Mutating a nanobody against bovine adrenodoxin

The target is the 2Fe-2S ferredoxin-type domain of bovine mitochondrial adrenodoxin.

Target sequence: ITVHFINRDGETLTTKGKIGDSLLDVVVQNNLDIDGFGACEGTLACSTCHLIFEQHIFEKLEAITDEENDMLDLAYGLTDRSRLGCQICLTKAMDNMTVRVPDAV

Starting nanobody, numbered sequentially along its chain: EVQLVESGGGLVQPGGSLTLSCAASGFTISNILTAWYRQAPGKKRELVAYISRHGTPKYMDSVKGRFTISRDNAKNSVYLQMNSLRAEDTAVYYCAKGQRDYETGERSSGHYWGQGTLVTVSS

Folding the sequences together gives this model.
């Protein structure tokens, strides 16, 4: 499926991923130029895979775990539509979705 | 006004111990996740440990078994007990506030960590 990442500079990075890949997997496997993304490699030791989802996608994501929720509390730029991309795996419904990469601090 | 003031840093030999303190004001630590970060010279700031709003501690692998995070709600303070210190632990340590207040439901958007306290582990 196709995913659009709006990078911090406003550039849209469009790539494809397989259903079941995490959004971190998509970024890493396609070598997307998102500075500092996924520093802990999905171990919930950082918030650098923080992504902001479209509302209609966000509403249907799997329930957030306490550990992910705790890590999001430490993320910069937290929104009501925020998840850690390493915890979100692609589904058919996500085809052509757009996610935004928040500012890093 | 939210403030975090770290203290307790110093020079210690490898294998030594230090206790860091973080005095919080402007928010109630029992409702908000708090964390310790560190930044070594020339490196990015990294998470060390946090304590959830429920009082549940979590530690990064690099410090697990050596560091203990705790809080004292009556003093509105968070502590980091550092044991078995190594040269790689040398850094400025920062106390940080989580963005969500679970009692009020408010979300902050500012930078909320203190000035830092230097820990040097050297023989």
């Amino acid at each position: 499926i196709t995913v659009h990442f709006i990078n911090r500079d406003g550039e849209t990075l469009t790539t494809k991923g397989k259903i079941g890949d995490s959004l971190l997997d998509v970024v890493v496997q396609n070598n997307l130029d998102i500075d500092g993304f996924g520093a802990c490699e999905g171990t919930l030791a950082c918030s650098t895979c923080h992504l902001i989802f479209e509302q209609h996608i966000f509403e249907k994501l799997e329930a957030i775990t306490d550990e992910e929720n705790d890590m999001l509390d430490l993320a910069y730029g937290l929104t009501d539509r925020s998840r850690l991309g390493c915890q979100i795996c692609l589904t058919k419904a996500m085809d052509n979705m757009t996610v935004r990469v928040p500012d890093a601090v | 006004e939210v403030q975090l003031v770290e203290s307790g840093g110093g020079l210690v030999q490898p294998g030594g111990s230090l206790t860091l303190s973080c005095a919080a004001s402007g928010f109630t630590i029992s409702n908000i996740l708090t964390a310790w970060y560190r930044q070594a010279p020339g490196k990015k700031r990294e998470l060390v440990a946090y304590i959830s709003r429920h009082g549940t501690p979590k530690y990064m692998d690099s410090v697990k078994g050596r560091f203990t995070i705790s809080r004292d709600n009556a003093k509105n303070s968070v502590y980091l007990q550092m044991n078995s210190l190594r040269a790689e632990d040398t850094a400025v340590y920062y106390c940080a506030k989580g963005q969500r207040d679970y009692e009020t439901g408010e979300r902050s958007s500012g930078h909320y960590w203190g000035q830092g306290t230097l820990v040097t582990v050297s023989s």

Every structure and binding outcome here is computed rather than measured.

1. Binder Arg100 contacts target Asn69 and Leu78 and forms a salt bridge with Asp73, while binder His111 rests on target Tyr76 and Val105. With Arg100His and His111Met, would you predict a stronger or weaker binder? Slightly weaker, so the starting design remains the current lead. His100 makes only a backbone hydrogen bond to target Asp73, and Met111 meets target Leu74. Losing the charge pair may be the cost.

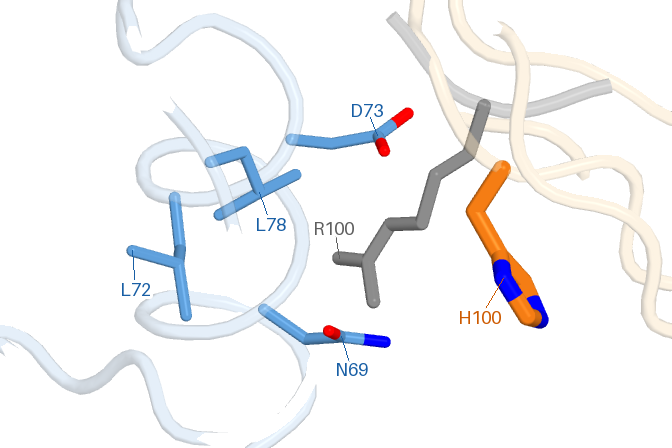
Arg100His beside target Asn69, Leu72, Asp73 and Leu78, with the old side chain gray, the new orange and target residues blue. Here and below, any dashes link polar atoms that lie close in one sampled model; the text follows the consensus of the predictions, so the two can differ.

2. Binder Leu33 lies against target Asp70, Asp73 and Leu74; Lys58 grazes target Glu67; and Gln99 hydrogen-bonds to the target backbone at Asp73, Ala75 and Leu78. Is Leu33His with Lys58Ala and Gln99Phe predicted to be better, worse or equivalent? Far worse. No reliable pose emerges. Crowding at the target helix or lost hydrogen bonds could be responsible.

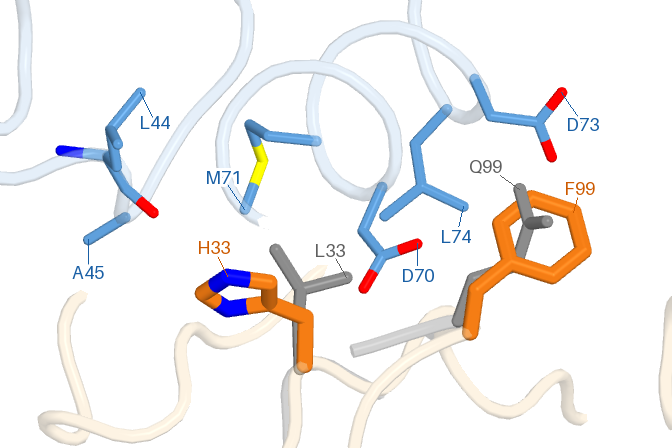
Gln99Phe and Leu33His, with the old binder overlaid on the new pose, near target Leu44, Ala45, Asp70, Met71, Asp73 and Leu74.

3. In the binder's CDR2, Ser52 and Lys58 only brush target Asp70 and Glu67, respectively. Would you expect Ser52Asn and Lys58Arg to loosen its hold? No, the predicted hold tightens, and this becomes the current lead. Asn52 hydrogen-bonds to target Asp70, while Arg58 bonds to the target backbone at Thr43 and Leu44 and leans on Glu67. Longer polar side chains plausibly reach better, though neither mutation is tested alone.

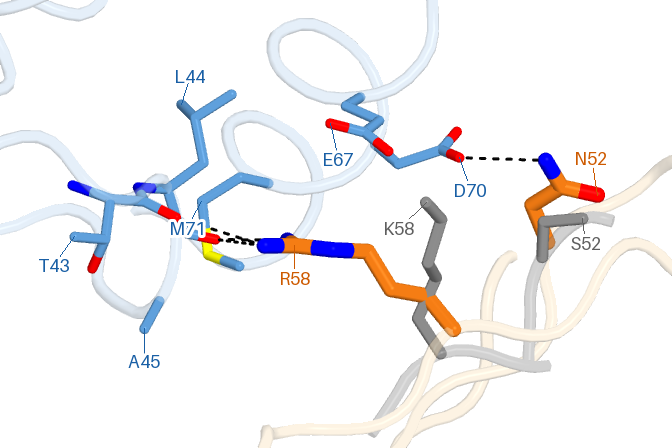
Lys58Arg and Ser52Asn with target Thr43, Leu44, Ala45, Glu67, Asp70 and Met71.

4. Binder Arg53 has no steady partner, Arg58 holds target Thr43 and Leu44, and His111 touches target Tyr76. Do Arg53His, Arg58Tyr and His111Pro compromise recognition? No, predicted recognition is essentially unaffected, and the current lead stays. His53 remains free, Tyr58 merely skims the target, and Pro111 meets target Leu74 and Tyr76. Arg58's bonds seem dispensable or offset.

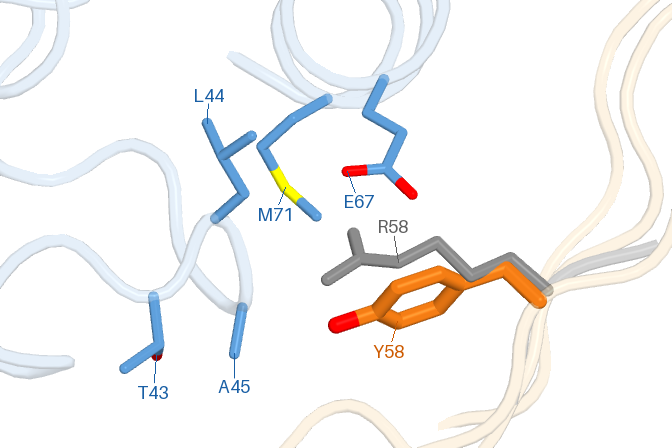
Arg58Tyr with target Thr43, Leu44, Ala45, Glu67 and Met71.

5. In CDR3, binder Tyr102 hydrogen-bonds to target Asn69 and Asp73, and His111 touches target Tyr76. Might a candidate with Tyr102Arg and His111Pro bind more poorly? No; similar binding is expected, and it is set aside. Arg102 finds no stable contact, while Arg53 pairs with target Asp73, perhaps compensating. Pro111 again meets target Leu74 and Tyr76.

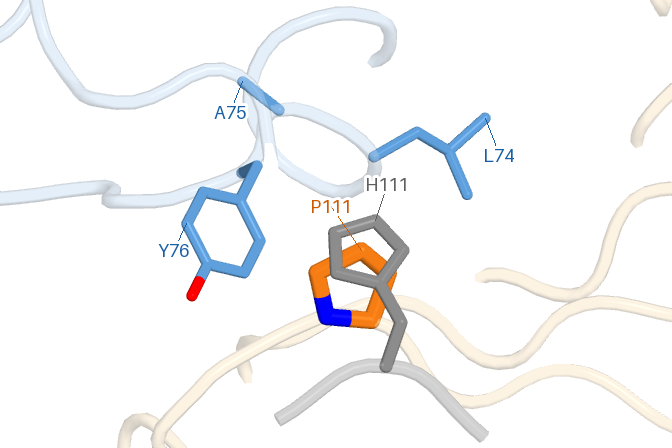
His111Pro with target Leu74, Ala75 and Tyr76.

6. Binder Arg107, in CDR3, lies along target loop residues Leu78 and Thr79 and pairs with Asp80; His111 contacts target Tyr76. Do Arg107Lys and His111Pro leave affinity intact? Yes, predicted affinity is intact, and the current lead stands. Lys107 loses the packing but keeps the salt bridge, which may suffice. Pro111 sits on target Leu74.

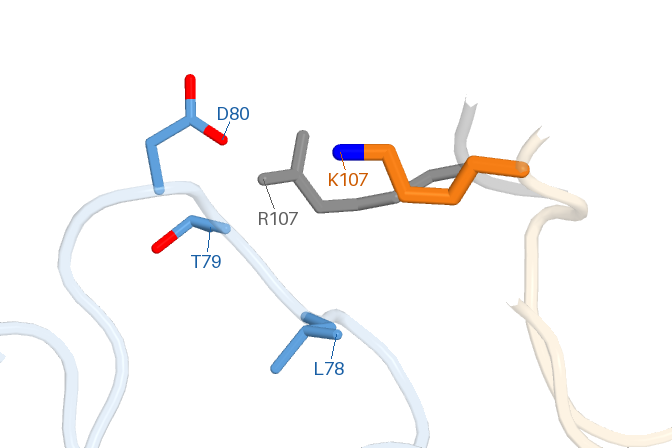
Arg107Lys with target Leu78, Thr79 and Asp80.

7. If His111Pro alone replaces the binder histidine resting on target Tyr76, would you predict stronger or weaker binding? Neither; it is comparable and is not kept. Pro111 contacts target Leu74 instead, apparently an even trade of packing partners.

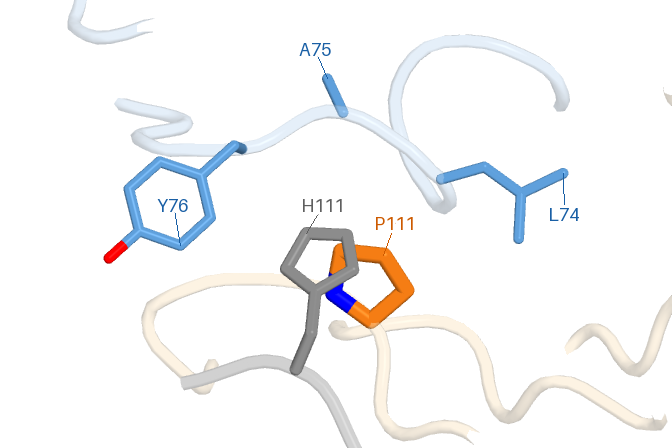
His111Pro beside target Leu74, Ala75 and Tyr76.

8. Binder Arg100 and Arg107 pair with target Asp73 and Asp80, respectively, and His111 touches target Tyr76. Evaluate Arg100His, Arg107Asn and His111Phe together: better binder, worse binder or equivalent? A worse binder is predicted. His100 has only a backbone bond to target Asp73, Asn107 disengages, and Phe111 meets target Leu74. Removing positive charge opposite these aspartates is the likely problem.

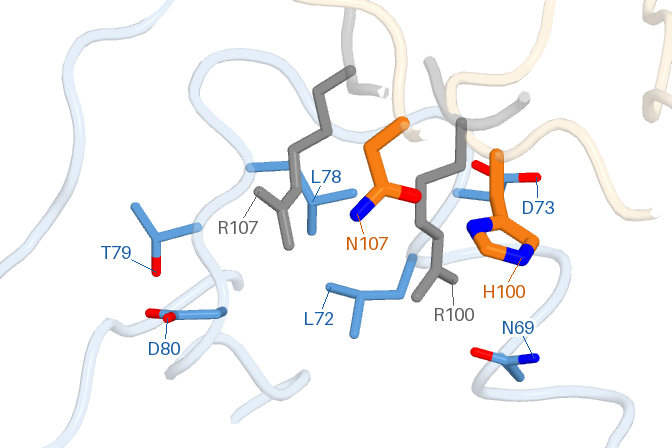
Arg100His and Arg107Asn with target Asn69, Leu72, Asp73, Leu78, Thr79 and Asp80.

9. Binder Arg58 bonds to target Thr43 and Leu44, and Arg107 pairs with target Asp80. Would you expect Arg58Gly and Arg107Tyr to loosen the hold? No, the modelled hold is about the same, and the current lead stays. Gly58 loses contact, but Tyr107 lies across target Leu78, Thr79 and Asp80. Ring packing may substitute for the salt bridge.

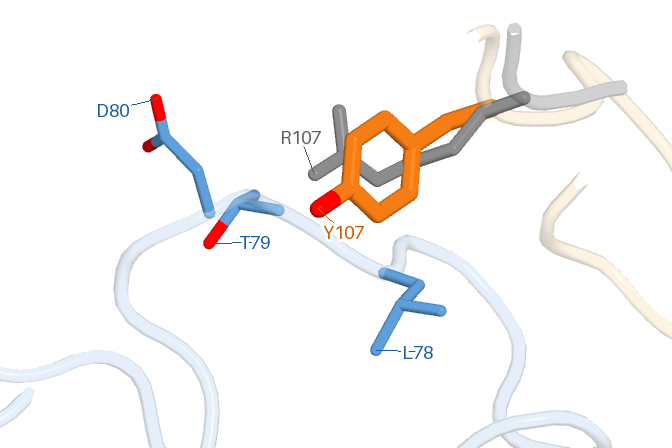
Arg107Tyr with target Leu78, Thr79 and Asp80.

10. Binder Arg53 lacks a steady partner, Tyr102 bonds to target Asn69 and Asp73, and His111 touches target Tyr76. Do Arg53His, Tyr102Arg and His111Pro compromise recognition? No, predicted recognition improves slightly, and all three enter the current lead. Arg102 forms salt bridges with target Asp70 and Asp73, His53 grazes target Asp70, and Pro111 meets target Leu74 and Tyr76. Binder Ser109 and Trp113 gain hydrogen bonds to target Gly77 and Tyr76, respectively. Only Arg53His separates this from candidate 5, suggesting that removing a competing arginine lets Arg102 engage.

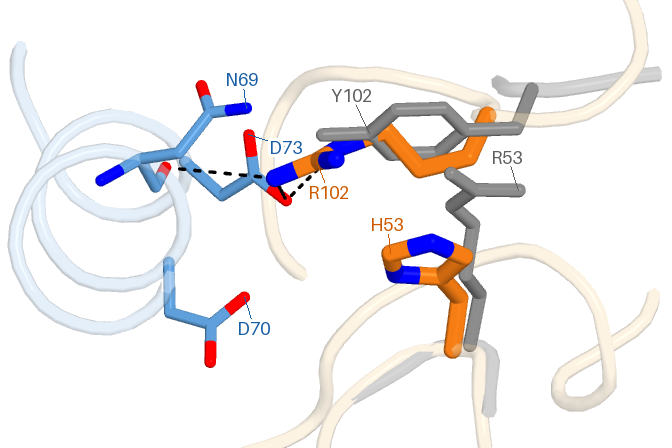
Tyr102Arg and Arg53His with target Asn69, Asp70 and Asp73.

11. Binder Arg102 pairs with target Asp70 and Asp73, Arg107 pairs with target Asp80, and Ser109 shares a backbone bond with target Gly77. Might Arg102Tyr, Arg107Lys and Ser109Arg give poorer binding? No; similar binding is expected, and none is kept. Tyr102 hydrogen-bonds to target Asn69 and Asp73, Lys107 retains the salt bridge, and Arg109 the backbone bond. Each seems an adequate substitute.

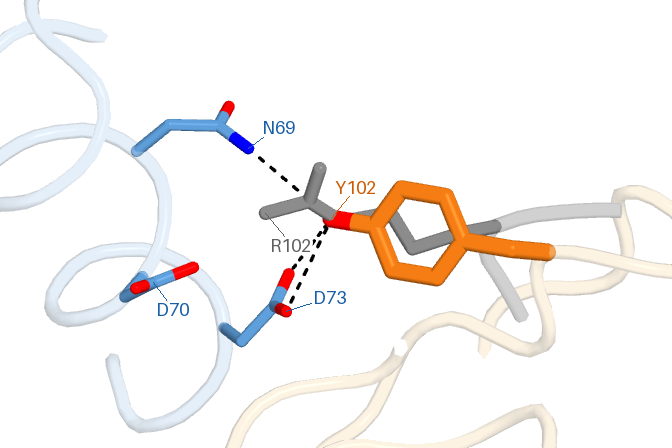
Arg102Tyr with target Asn69, Asp70 and Asp73.

12. Binder Gln99, in CDR3, bonds to the target backbone at Asp73 and Ala75 and touches Leu78. Does Gln99Arg leave affinity intact? Yes, computed affinity is about the same, and the current lead stands. Arg99 now lies against target Ala75 and Tyr76 but preserves those backbone bonds, which probably explains the tolerance.

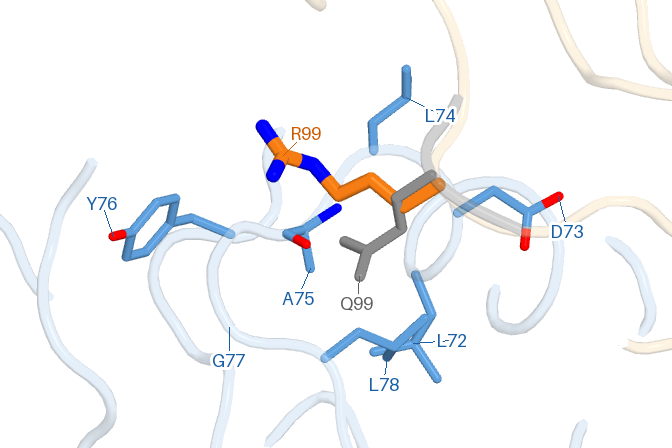
Gln99Arg with target Leu72 through Leu78.

13. Binder Arg58 engages target Thr43, Leu44 and Glu67; Arg107 spans target Leu78 to Asp80; and Pro111 covers target Leu74 and Tyr76. Would you predict stronger or weaker binding with Arg58Gly, Arg107Tyr and Pro111Ile? Neither, so the current lead stays. Gly58 disengages, Tyr107 lines the same loop and hydrogen-bonds to target Thr79 and Asp80, and Ile111 meets target Tyr76 and Val105. Gains may balance losses.

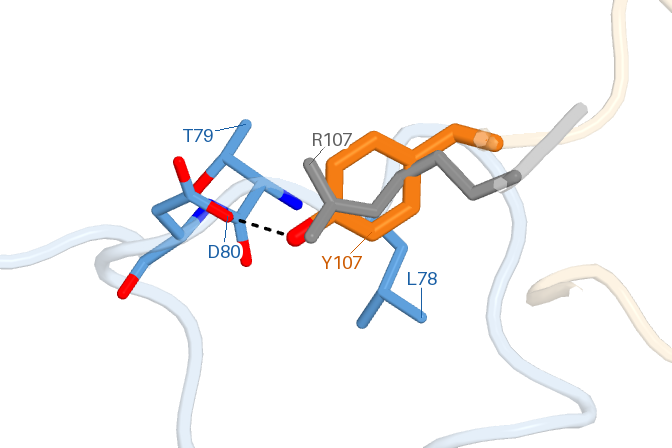
Arg107Tyr beside target Leu78, Thr79 and Asp80.

14. Binder Gly110, in CDR3, scarcely reaches target Ala75 and Tyr76. Evaluate Gly110Phe: better binder, worse binder or equivalent? It is predicted to be equivalent and is not kept. Phe110 only brushes target Tyr76, so its ring seems to add little useful surface.

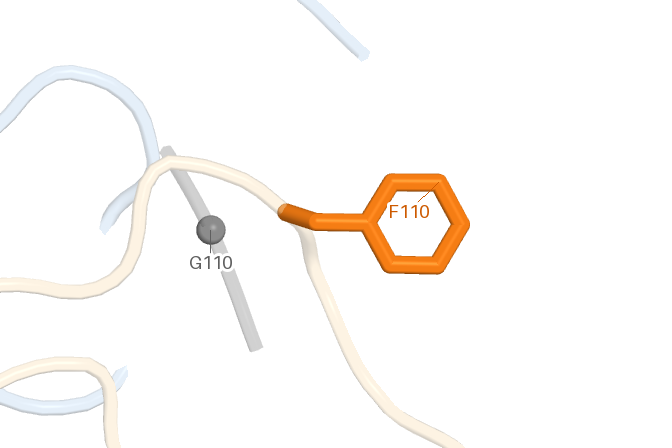
Gly110Phe, with the old binder overlaid on the new pose and no target residue close enough to draw.

15. Binder Ile32, in CDR1, makes no lasting target contact. Would you expect Ile32Tyr to loosen the hold? No, the predicted hold tightens, and this becomes the current lead. Tyr32 makes no lasting contact either, so the contacts do not explain the gain.

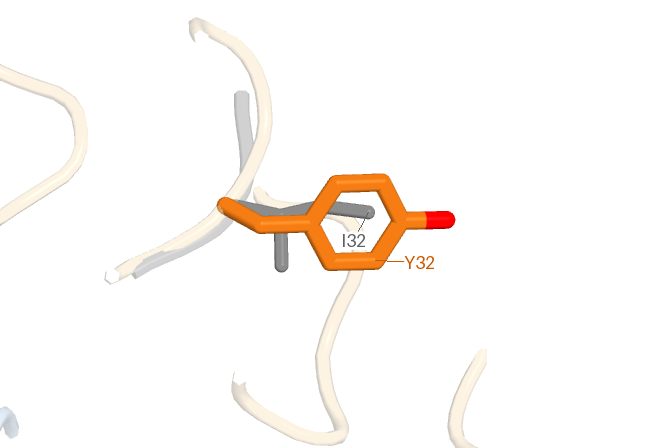
Ile32Tyr, with no target residue close enough to draw.

16. Binder Leu33, in CDR1, nestles against target Asp70, Asp73 and Leu74. Does Leu33Tyr compromise recognition? Yes, predicted recognition is severely compromised, and leucine stays. The candidate has no dependable pose. A bulky polar ring may not fit against this helix, which would also be consistent with His33 in candidate 2.

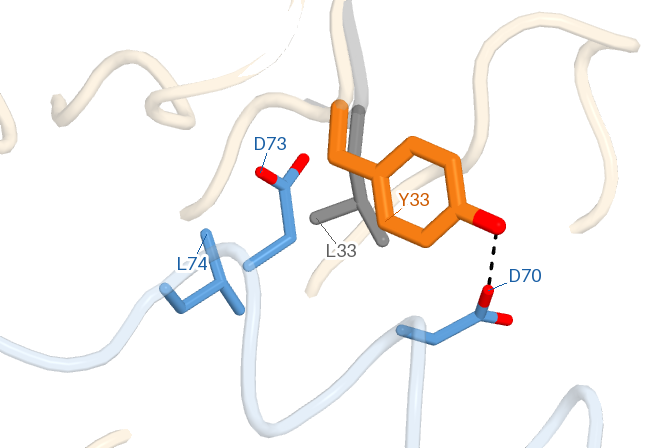
Leu33Tyr with target Asp70, Asp73 and Leu74.

Candidate 15 is the best overall, carrying Ile32Tyr, Ser52Asn, Arg53His, Lys58Arg, Tyr102Arg and His111Pro. It is predicted to bind far better than the start, with moderate confidence in its modelled interface.

Final sequence: EVQLVESGGGLVQPGGSLTLSCAASGFTISNYLTAWYRQAPGKKRELVAYINHHGTPRYMDSVKGRFTISRDNAKNSVYLQMNSLRAEDTAVYYCAKGQRDRETGERSSGPYWGQGTLVTVSS

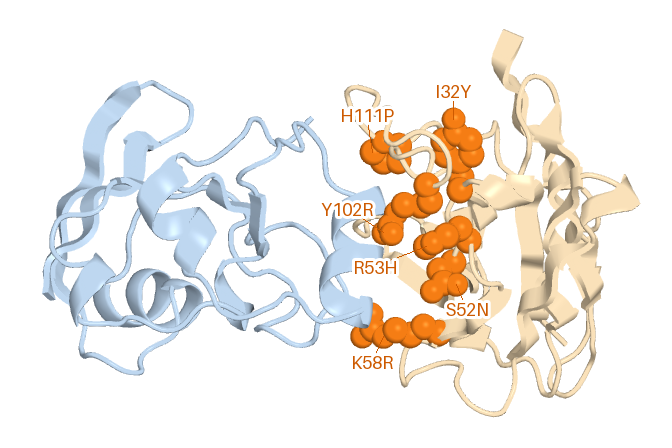
The final complex, with the target pale blue, the binder pale orange and side chains that differ from the start as orange spheres.

The predictions favor a binder that meets the target's acidic helix with both nonpolar packing and polar partners. Binder Leu33, Ala35, Tyr37 and Pro111 surround target Leu74, while binder Asn52, Arg100 and Arg102 engage target Asp70 and Asp73 between them. Binder position 99 bonds to the target backbone as either glutamine or arginine. Tyrosine is favored at binder position 32, for reasons the contacts leave open.

Other binder positions appear more flexible, mostly judging from combined mutations. Position 102 also accepts tyrosine, 107 accepts arginine, lysine or tyrosine facing target Asp80, and 58 and 111 tolerate varied side chains. The predictions argue against a ring at 33, most clearly tyrosine. Less directly, they also argue against giving up Arg100's charge, especially when position 107 loses its contact too.